# A two-helix minibinder on a SnoaL-like protein

The surface covered here is a stretch of β-strands and adjoining loops on a SnoaL-like protein from Flavobacteriaceae. Aromatic and aliphatic side chains lie across it, with polar and charged ones among them. A 63-residue minibinder lays two helices against this surface.

Target sequence: MKTNLQDLGKAYLSYLELNETQKIIDLFTEDGIVNSPIYGIMPASEFFNTLSTDTSNSKLKLLGIFVDPNATRIVLYFNYEWTLANQDKVKFDVVDVMTFDAENKIVSLHIIYDTVKSKGAVDKLKQQS

Starting binder: SNMSIKQMLAMLFALLEILYSIRERAEETKDPKIKKRYEEQYRELFELVKAILAQLIEAQAKQ

The structures are computer models, and every statement about binding is a prediction drawn from the modeled interface, with nothing measured. Each design is built on the running best, initially the starting binder, and compared with it. Mutations are always in the binder, and the residues they touch belong to the target.

## The target's Asn35 region and Phe66–Tyr77 patch

Design 1 changes arginine 23 to leucine and isoleucine 57 to valine. On helix 1, Arg23 hydrogen-bonds to Asn35 and the Ile111 backbone and rests against Pro37. On helix 2, Ile57 touches Leu63, Phe66 and Tyr77. The pair is predicted to weaken binding. Leucine keeps only Pro37, having no side-chain donor for hydrogen bonds, and valine, one carbon smaller than isoleucine, loses Leu63. Either loss could be responsible.

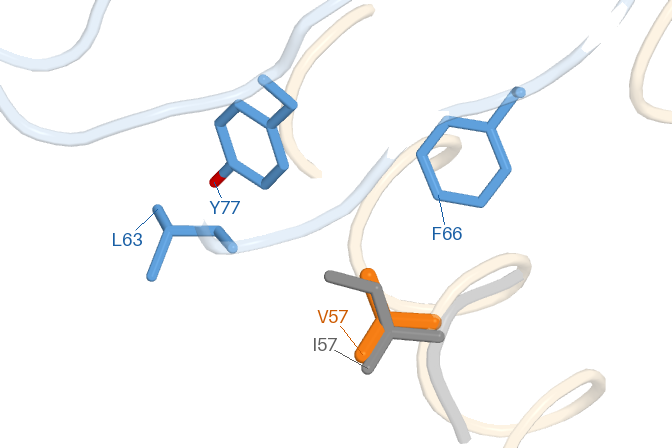
Isoleucine 57 to valine near Leu63, Phe66 and Tyr77, with the old side chain gray, the new one orange and target residues blue. These views use one predicted model apiece and draw its polar contacts as dashes; a bond that most other predictions lack is treated as absent in the text.

Design 2 combines arginine 23 to phenylalanine, lysine 50 to arginine and isoleucine 57 to valine. Lys50 lies against Tyr77 and forms a salt bridge with Asp93. This design is predicted to bind worse. Arg50 preserves the bridge but leaves Tyr77, Phe23 only grazes Asn35, and Val57 holds Tyr77 alone. Thinner packing at all three sites is a plausible cause.

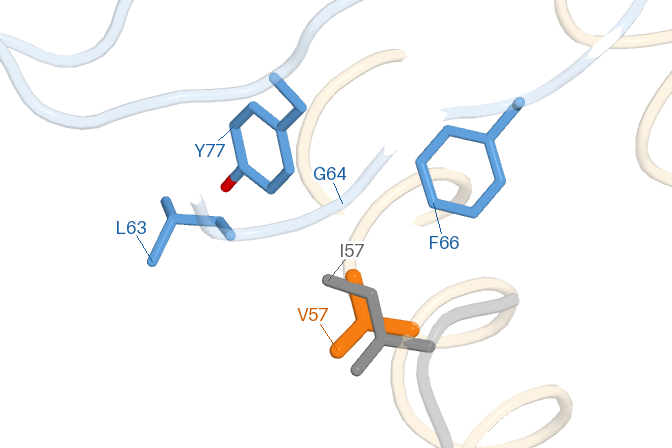
Isoleucine 57 to valine, with the target's Leu63, Phe66 and Tyr77.

In design 3, the mutations are leucine 16 to isoleucine and leucine 53 to methionine. Leu16 skims Val75, Val95, Val97 and Ile112, while Leu53 sits on Phe66 and Tyr77. Predicted binding is essentially unchanged. Ile16 settles on Val97 and the flexible Met53 adds Val95, but the binder's Tyr20 loses Ile112. These hydrophobic swaps seem to redistribute packing without improving it.

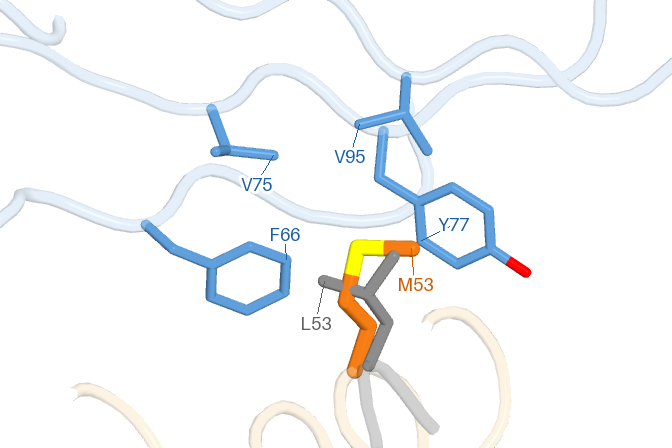
Leucine 53 to methionine among the target's Phe66, Val75, Tyr77 and Val95.

Design 4 takes tyrosine 42 to arginine and leucine 53 to serine, removing a ring that brushes Ile112 and Tyr113 and the leucine on Phe66 and Tyr77. It is expected to neither help nor hurt. Arg42 finds no steady partner, while Ser53 still touches both aromatics. The binder's Leu12 gains Phe66 and Val75, perhaps compensating for the smaller side chain, though its Leu9 loses Phe66 and its Arg23 loses the Ile111 bond.

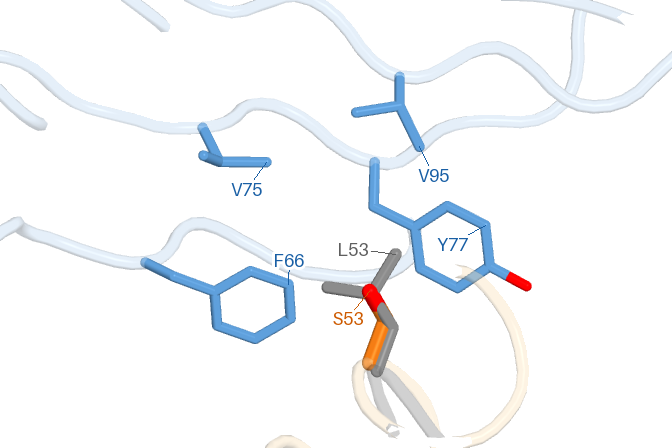
Leucine 53 to serine beside the target's Phe66 and Tyr77.

## The strands beneath the two helices

Design 5 brings phenylalanine 13 to proline, tyrosine 20 to tryptophan and isoleucine 57 to leucine. Phe13 covers Asp68, Arg73 and Val75; Tyr20 covers Val97, His110 and Ile112; Ile57 spans Leu63, Phe66 and Tyr77. The model predicts much weaker binding. Pro13 retains only Arg73, Trp20 trades Val97 for Asn35, and Leu57 keeps the same partners. The binder's Glu17 also loses its salt bridge, and its Arg23 the Ile111 bond. Proline is a natural suspect because it removes the ring and disrupts helical backbone hydrogen bonding.

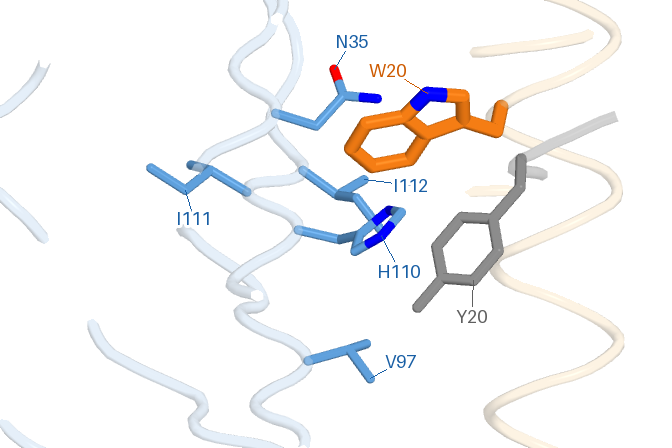
Tyrosine 20 to tryptophan near the target's Asn35, Val97, His110 and Ile112.

Design 6 mutates glutamate 17 to glutamine, arginine 43 to phenylalanine and leucine 53 to tyrosine. The original residues pair with Arg73, touch Asp114, and contact Phe66 and Tyr77, respectively. Together these mutations are expected to hurt badly. The model cannot place the binder reliably, so contacts offer no explanation. Chemically, glutamine gives up the charge that complements Arg73, and tyrosine may crowd the target's aromatics.

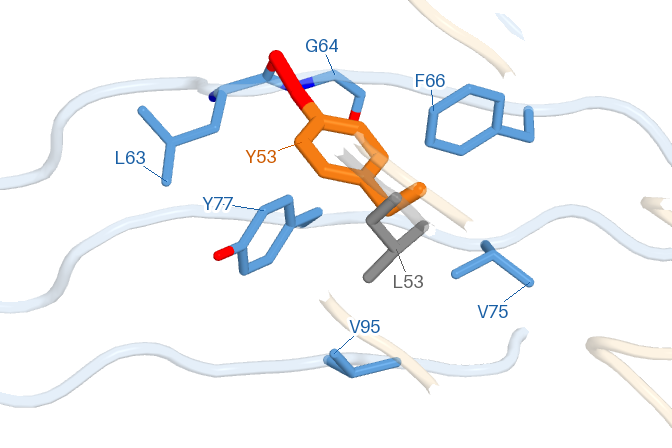
Leucine 53 to tyrosine, with the target's Phe66, Val75, Tyr77 and Val95.

Design 7 pairs arginine 23 to lysine with leucine 53 to phenylalanine, altering the contacts at Asn35, Pro37 and Ile111 and at Phe66 and Tyr77. Binding is predicted to weaken. Lys23 loses the hydrogen bonds and scarcely reaches Pro37, suggesting that positive charge alone cannot stand in for arginine. Phe53 adds Val75 and Val95, so touching more residues does not guarantee a better design.

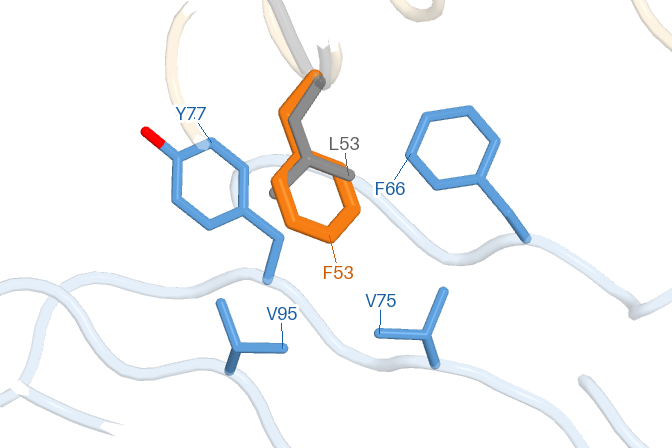
Leucine 53 to phenylalanine among the target's Phe66, Val75, Tyr77 and Val95.

Design 8 carries phenylalanine 13 to glutamine, arginine 23 to leucine and lysine 50 to tyrosine. The old side chains meet the target around Arg73, Asn35 and Asp93, respectively. It is predicted to bind far worse, and no trustworthy arrangement emerges. Giving up a ring, hydrogen-bond donors and a charge pair together may be too much, but their shares cannot be separated.

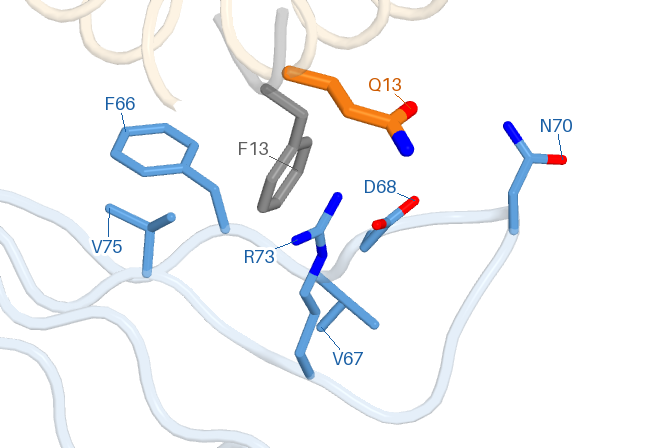
Phenylalanine 13 to glutamine near the target's Asp68, Arg73 and Val75, with the variant laid onto the earlier design's pose.

## Around the target's His110, Tyr77 and Pro69

Design 9 changes tyrosine 20 to isoleucine and alanine 54 to glutamate. Tyr20 lies on Val97, His110 and Ile112, while Ala54 has no steady contact. The pair is predicted to strengthen binding, and this design becomes the running best. Glu54 packs against Tyr77 and hydrogen-bonds to it, which alanine's methyl group cannot do. Ile20 keeps His110 and Ile112, and the binder's Leu16 takes up Val97. The new bond and the repacking could both contribute.

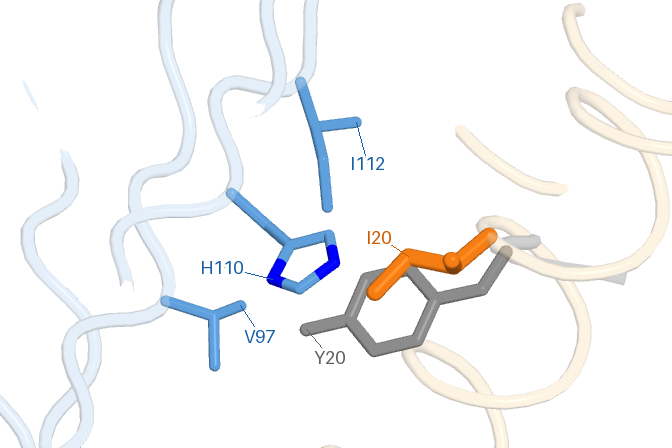
Tyrosine 20 to isoleucine beside the target's Val97, His110 and Ile112.

Design 10 adds alanine 10 to glutamate, glutamate 17 to aspartate and glutamine 60 to arginine. Ala10 has no regular partner, Glu17 pairs with Arg73, and Gln60 touches Phe66. This design is predicted to bind better and takes over as the running best, carrying the mutations at 20 and 54 with it. Glu10 hydrogen-bonds to Asn70, Asp17 maintains the salt bridge, and Arg60 reaches the Ile65 backbone while staying on Phe66. The binder's Lys6 and Leu16 also gain Pro69 and Val75, respectively. Longer polar side chains probably extend the interface at its rim, although no mutation is tested alone.

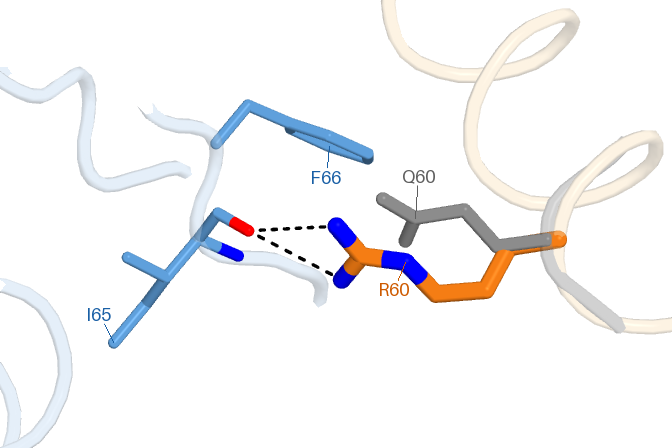
Glutamine 60 to arginine next to the target's Ile65 and Phe66.

## The target's Asn35–Pro37 segment and Ile112–Asp114 strand

Design 11 tries arginine 23 to methionine and leucine 53 to methionine. Arg23 now bonds to the Asn35 side chain and the backbones of Asn35 and Ile111, and touches Pro37; Leu53 remains on Phe66 and Tyr77. Predicted binding holds steady, and design 10 stays the running best. Met23 lies along Asn35 and Ser36, Met53 adds Val95, and the binder's Arg43 forms a salt bridge with Asp114. Arginine's hydrogen bonds therefore appear replaceable, perhaps by this extra packing and charge pairing.

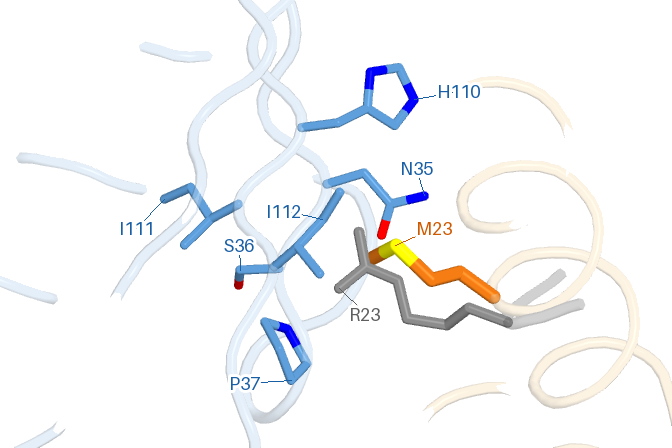
Arginine 23 to methionine near the target's Asn35, Ser36, Pro37 and Ile111.

Design 12 joins glutamate 24 to arginine, phenylalanine 46 to leucine and leucine 53 to methionine. Glu24 has no lasting contact, Phe46 covers Val95, Ile112, Tyr113 and Asp114, and Leu53 meets Phe66 and Tyr77. No real change in binding is predicted. Arg24 also stays clear of the target. Leu46 lets go of Val95 just as Met53 picks it up, so one may cover for the other.

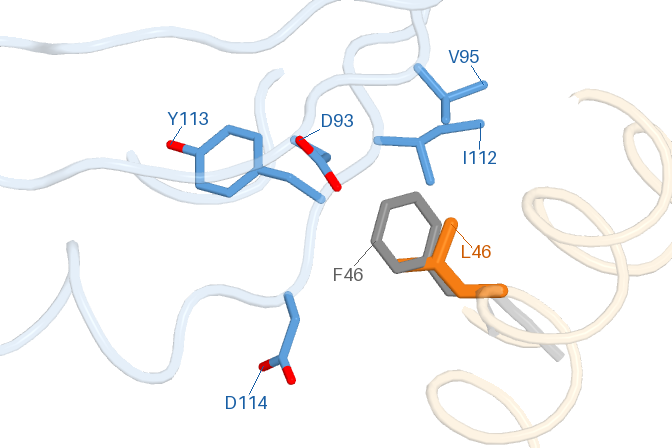
Phenylalanine 46 to leucine beside the target's Val95, Ile112, Tyr113 and Asp114.

Design 13 introduces leucine 9 to glutamate, arginine 23 to phenylalanine and glutamate 54 to aspartate. Leu9 rests on Phe66 and Pro69, Arg23 bonds to Asn35 and Ile111, and Glu54 bonds to Tyr77. The combination is expected to hurt. Asp54 preserves its bond, but Glu9 makes no steady contact, Phe23 touches only Pro37, and the binder's Glu10 loses Asn70. A carboxylate is probably a poor partner for the nonpolar rings that leucine covered.

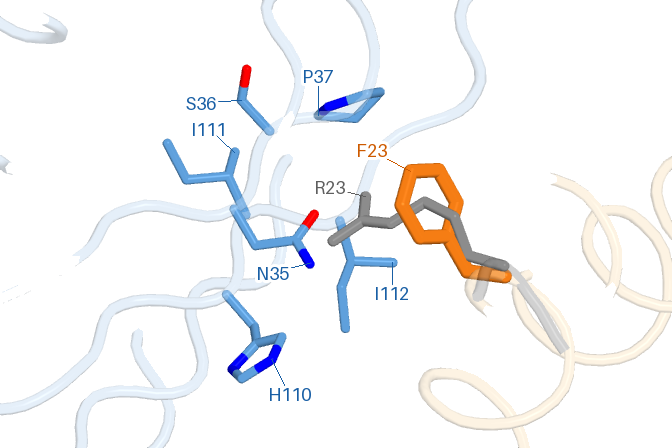
Arginine 23 to phenylalanine near the target's Asn35, Pro37 and Ile111.

Design 14 makes two mutations, glutamine 7 to glutamate and glutamate 27 to glutamine. Gln7 has no stable contact, and Glu27 just brushes Asn35. It is predicted to bind about equally well. Glu7 remains unengaged, Gln27 hydrogen-bonds to Asn35, and the binder's Arg43 bridges to Asp114. Such peripheral interactions may gain little over contact with water.

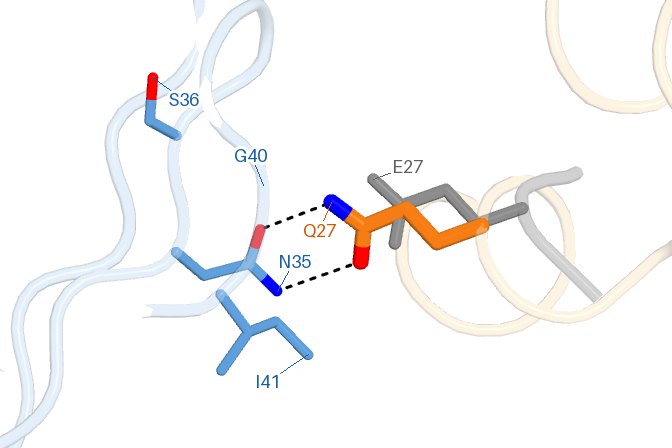
Glutamate 27 to glutamine beside the target's Asn35 and Ser36.

## The sheet around the target's Val75 and Val95

Design 15 changes phenylalanine 13 to asparagine and phenylalanine 46 to methionine. Phe13 now spans Val67, Asp68, Arg73, Ile74 and Val75, while Phe46 covers Val95 and Ile112 through Asp114. Predicted binding falls sharply, and the binder's placement becomes uncertain. Since position 46 accepts leucine in design 12, suspicion falls mainly on the small, polar Asn13, though methionine may contribute.

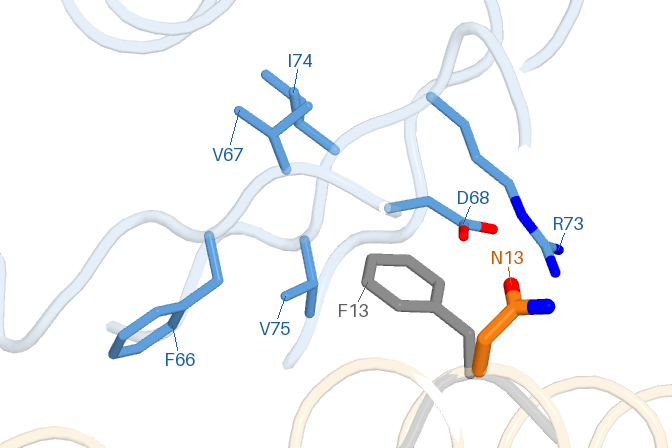
Phenylalanine 13 to asparagine near the target's Val67, Asp68, Arg73 and Val75, with the variant laid onto the earlier design's pose.

Design 16 combines leucine 16 to phenylalanine, glutamate 27 to isoleucine and isoleucine 57 to valine. Leu16 touches Val75 and Val97, Glu27 grazes Asn35, and Ile57 spans Leu63, Phe66 and Tyr77. The prediction is for weaker binding. Phe16 adds Val95, Ile27 has no steady partner, and Val57 keeps only Phe66. Every design with Val57 loses Leu63 and fares worse, hinting that reach matters here, although other mutations always accompany it.

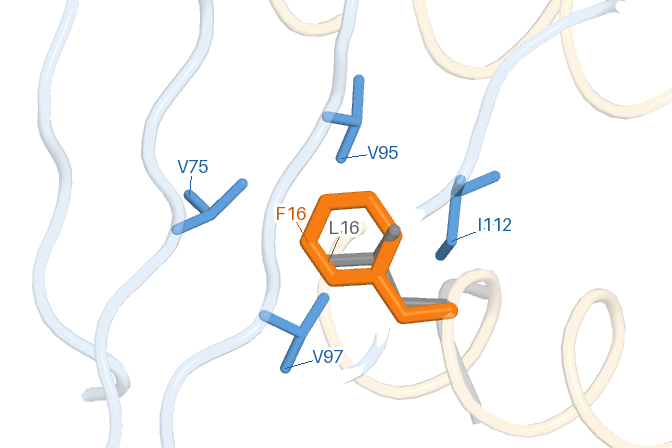
Leucine 16 to phenylalanine among the target's Val75, Val95, Val97 and Ile112.

Design 17 unites arginine 23 to methionine, phenylalanine 46 to leucine and leucine 53 to methionine. These replace the residues facing Asn35, Pro37 and Ile111; Val95 and Ile112 through Asp114; and Phe66 and Tyr77. Binding is expected to stay much the same. Met23 follows Asn35, Ser36 and Pro37, Leu46 releases Val95, and Met53 extends to Val75 and Val95. Flexible side chains again seem to offset what is lost.

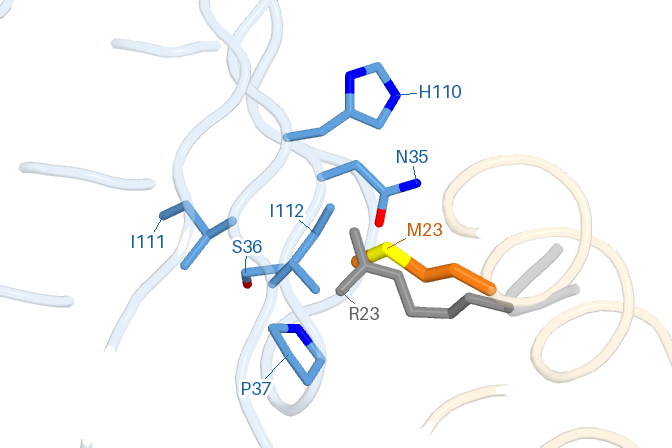
Arginine 23 to methionine alongside the target's Asn35, Ser36 and Pro37.

Design 18 has glutamate 10 to arginine, phenylalanine 13 to tyrosine and leucine 53 to alanine. Glu10 bonds to Asn70, Phe13 lies among Val67, Asp68, Arg73, Ile74 and Val75, and Leu53 touches Phe66 and Tyr77. These mutations are predicted to weaken binding greatly. The binder shifts, leaving Arg10 against Tyr77 and neither Tyr13 nor Ala53 in steady contact. Because serine is tolerated at 53 in design 4, small size there is an incomplete explanation. Tyrosine's hydroxyl may not fit, or the charge reversal at 10 may unsettle helix 1.

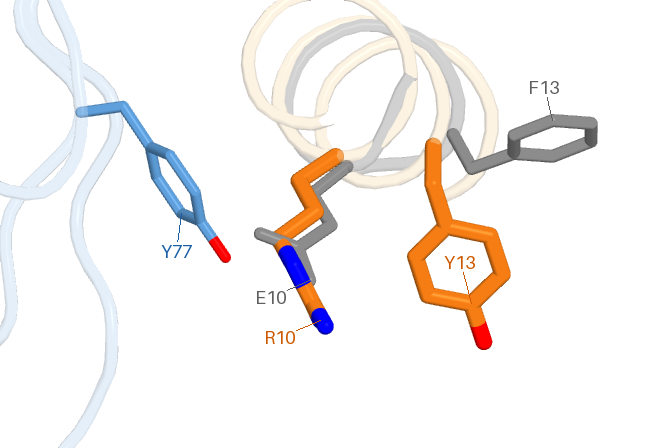
Phenylalanine 13 to tyrosine and glutamate 10 to arginine, with the target's Tyr77 drawn and the old binder laid onto the new pose.

## The interface as a whole

The overall best is design 10, which has a confidently modeled interface and is predicted to bind far better than the start. Its new residues are Glu10, Asp17, Ile20, Glu54 and Arg60.

Final binder: SNMSIKQMLEMLFALLDILISIRERAEETKDPKIKKRYEEQYRELFELVKAILEQLIEARAKQ

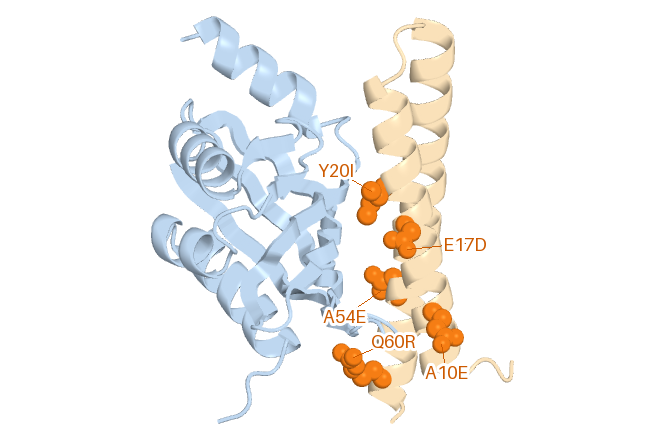
The final complex, with the target pale blue, the binder pale orange and side chains that differ from the start as orange spheres.

The predictions favor hydrophobic coverage of this target's sheet. On the binder, that means phenylalanine at 13 beside the target's Val75, leucine at 9 on Phe66 and Pro69, and isoleucine at 57 reaching Leu63. Aliphatic residues suit binder positions 16 and 20. Position 53 accepts leucine, methionine or even serine, and 46 accepts leucine when methionine occupies 53.

Around this core, they favor polar partners: an acid at binder position 17 for the target's Arg73, lysine at 50 for Asp93, glutamates at 10 and 54 for Asn70 and Tyr77, and arginine at 60 for the Ile65 backbone. Position 23 suits a long side chain beside Asn35, either arginine or, with methionine at 53, methionine.

Above all, the predictions argue against replacing the binder's Phe13, since every design that does so is expected to bind far worse. They also disfavor designs with valine at 57, aromatics at 53, glutamate at 9, or leucine, phenylalanine or lysine at 23. All these preferences come from mutations made in combination, so the contribution of any one residue remains an inference.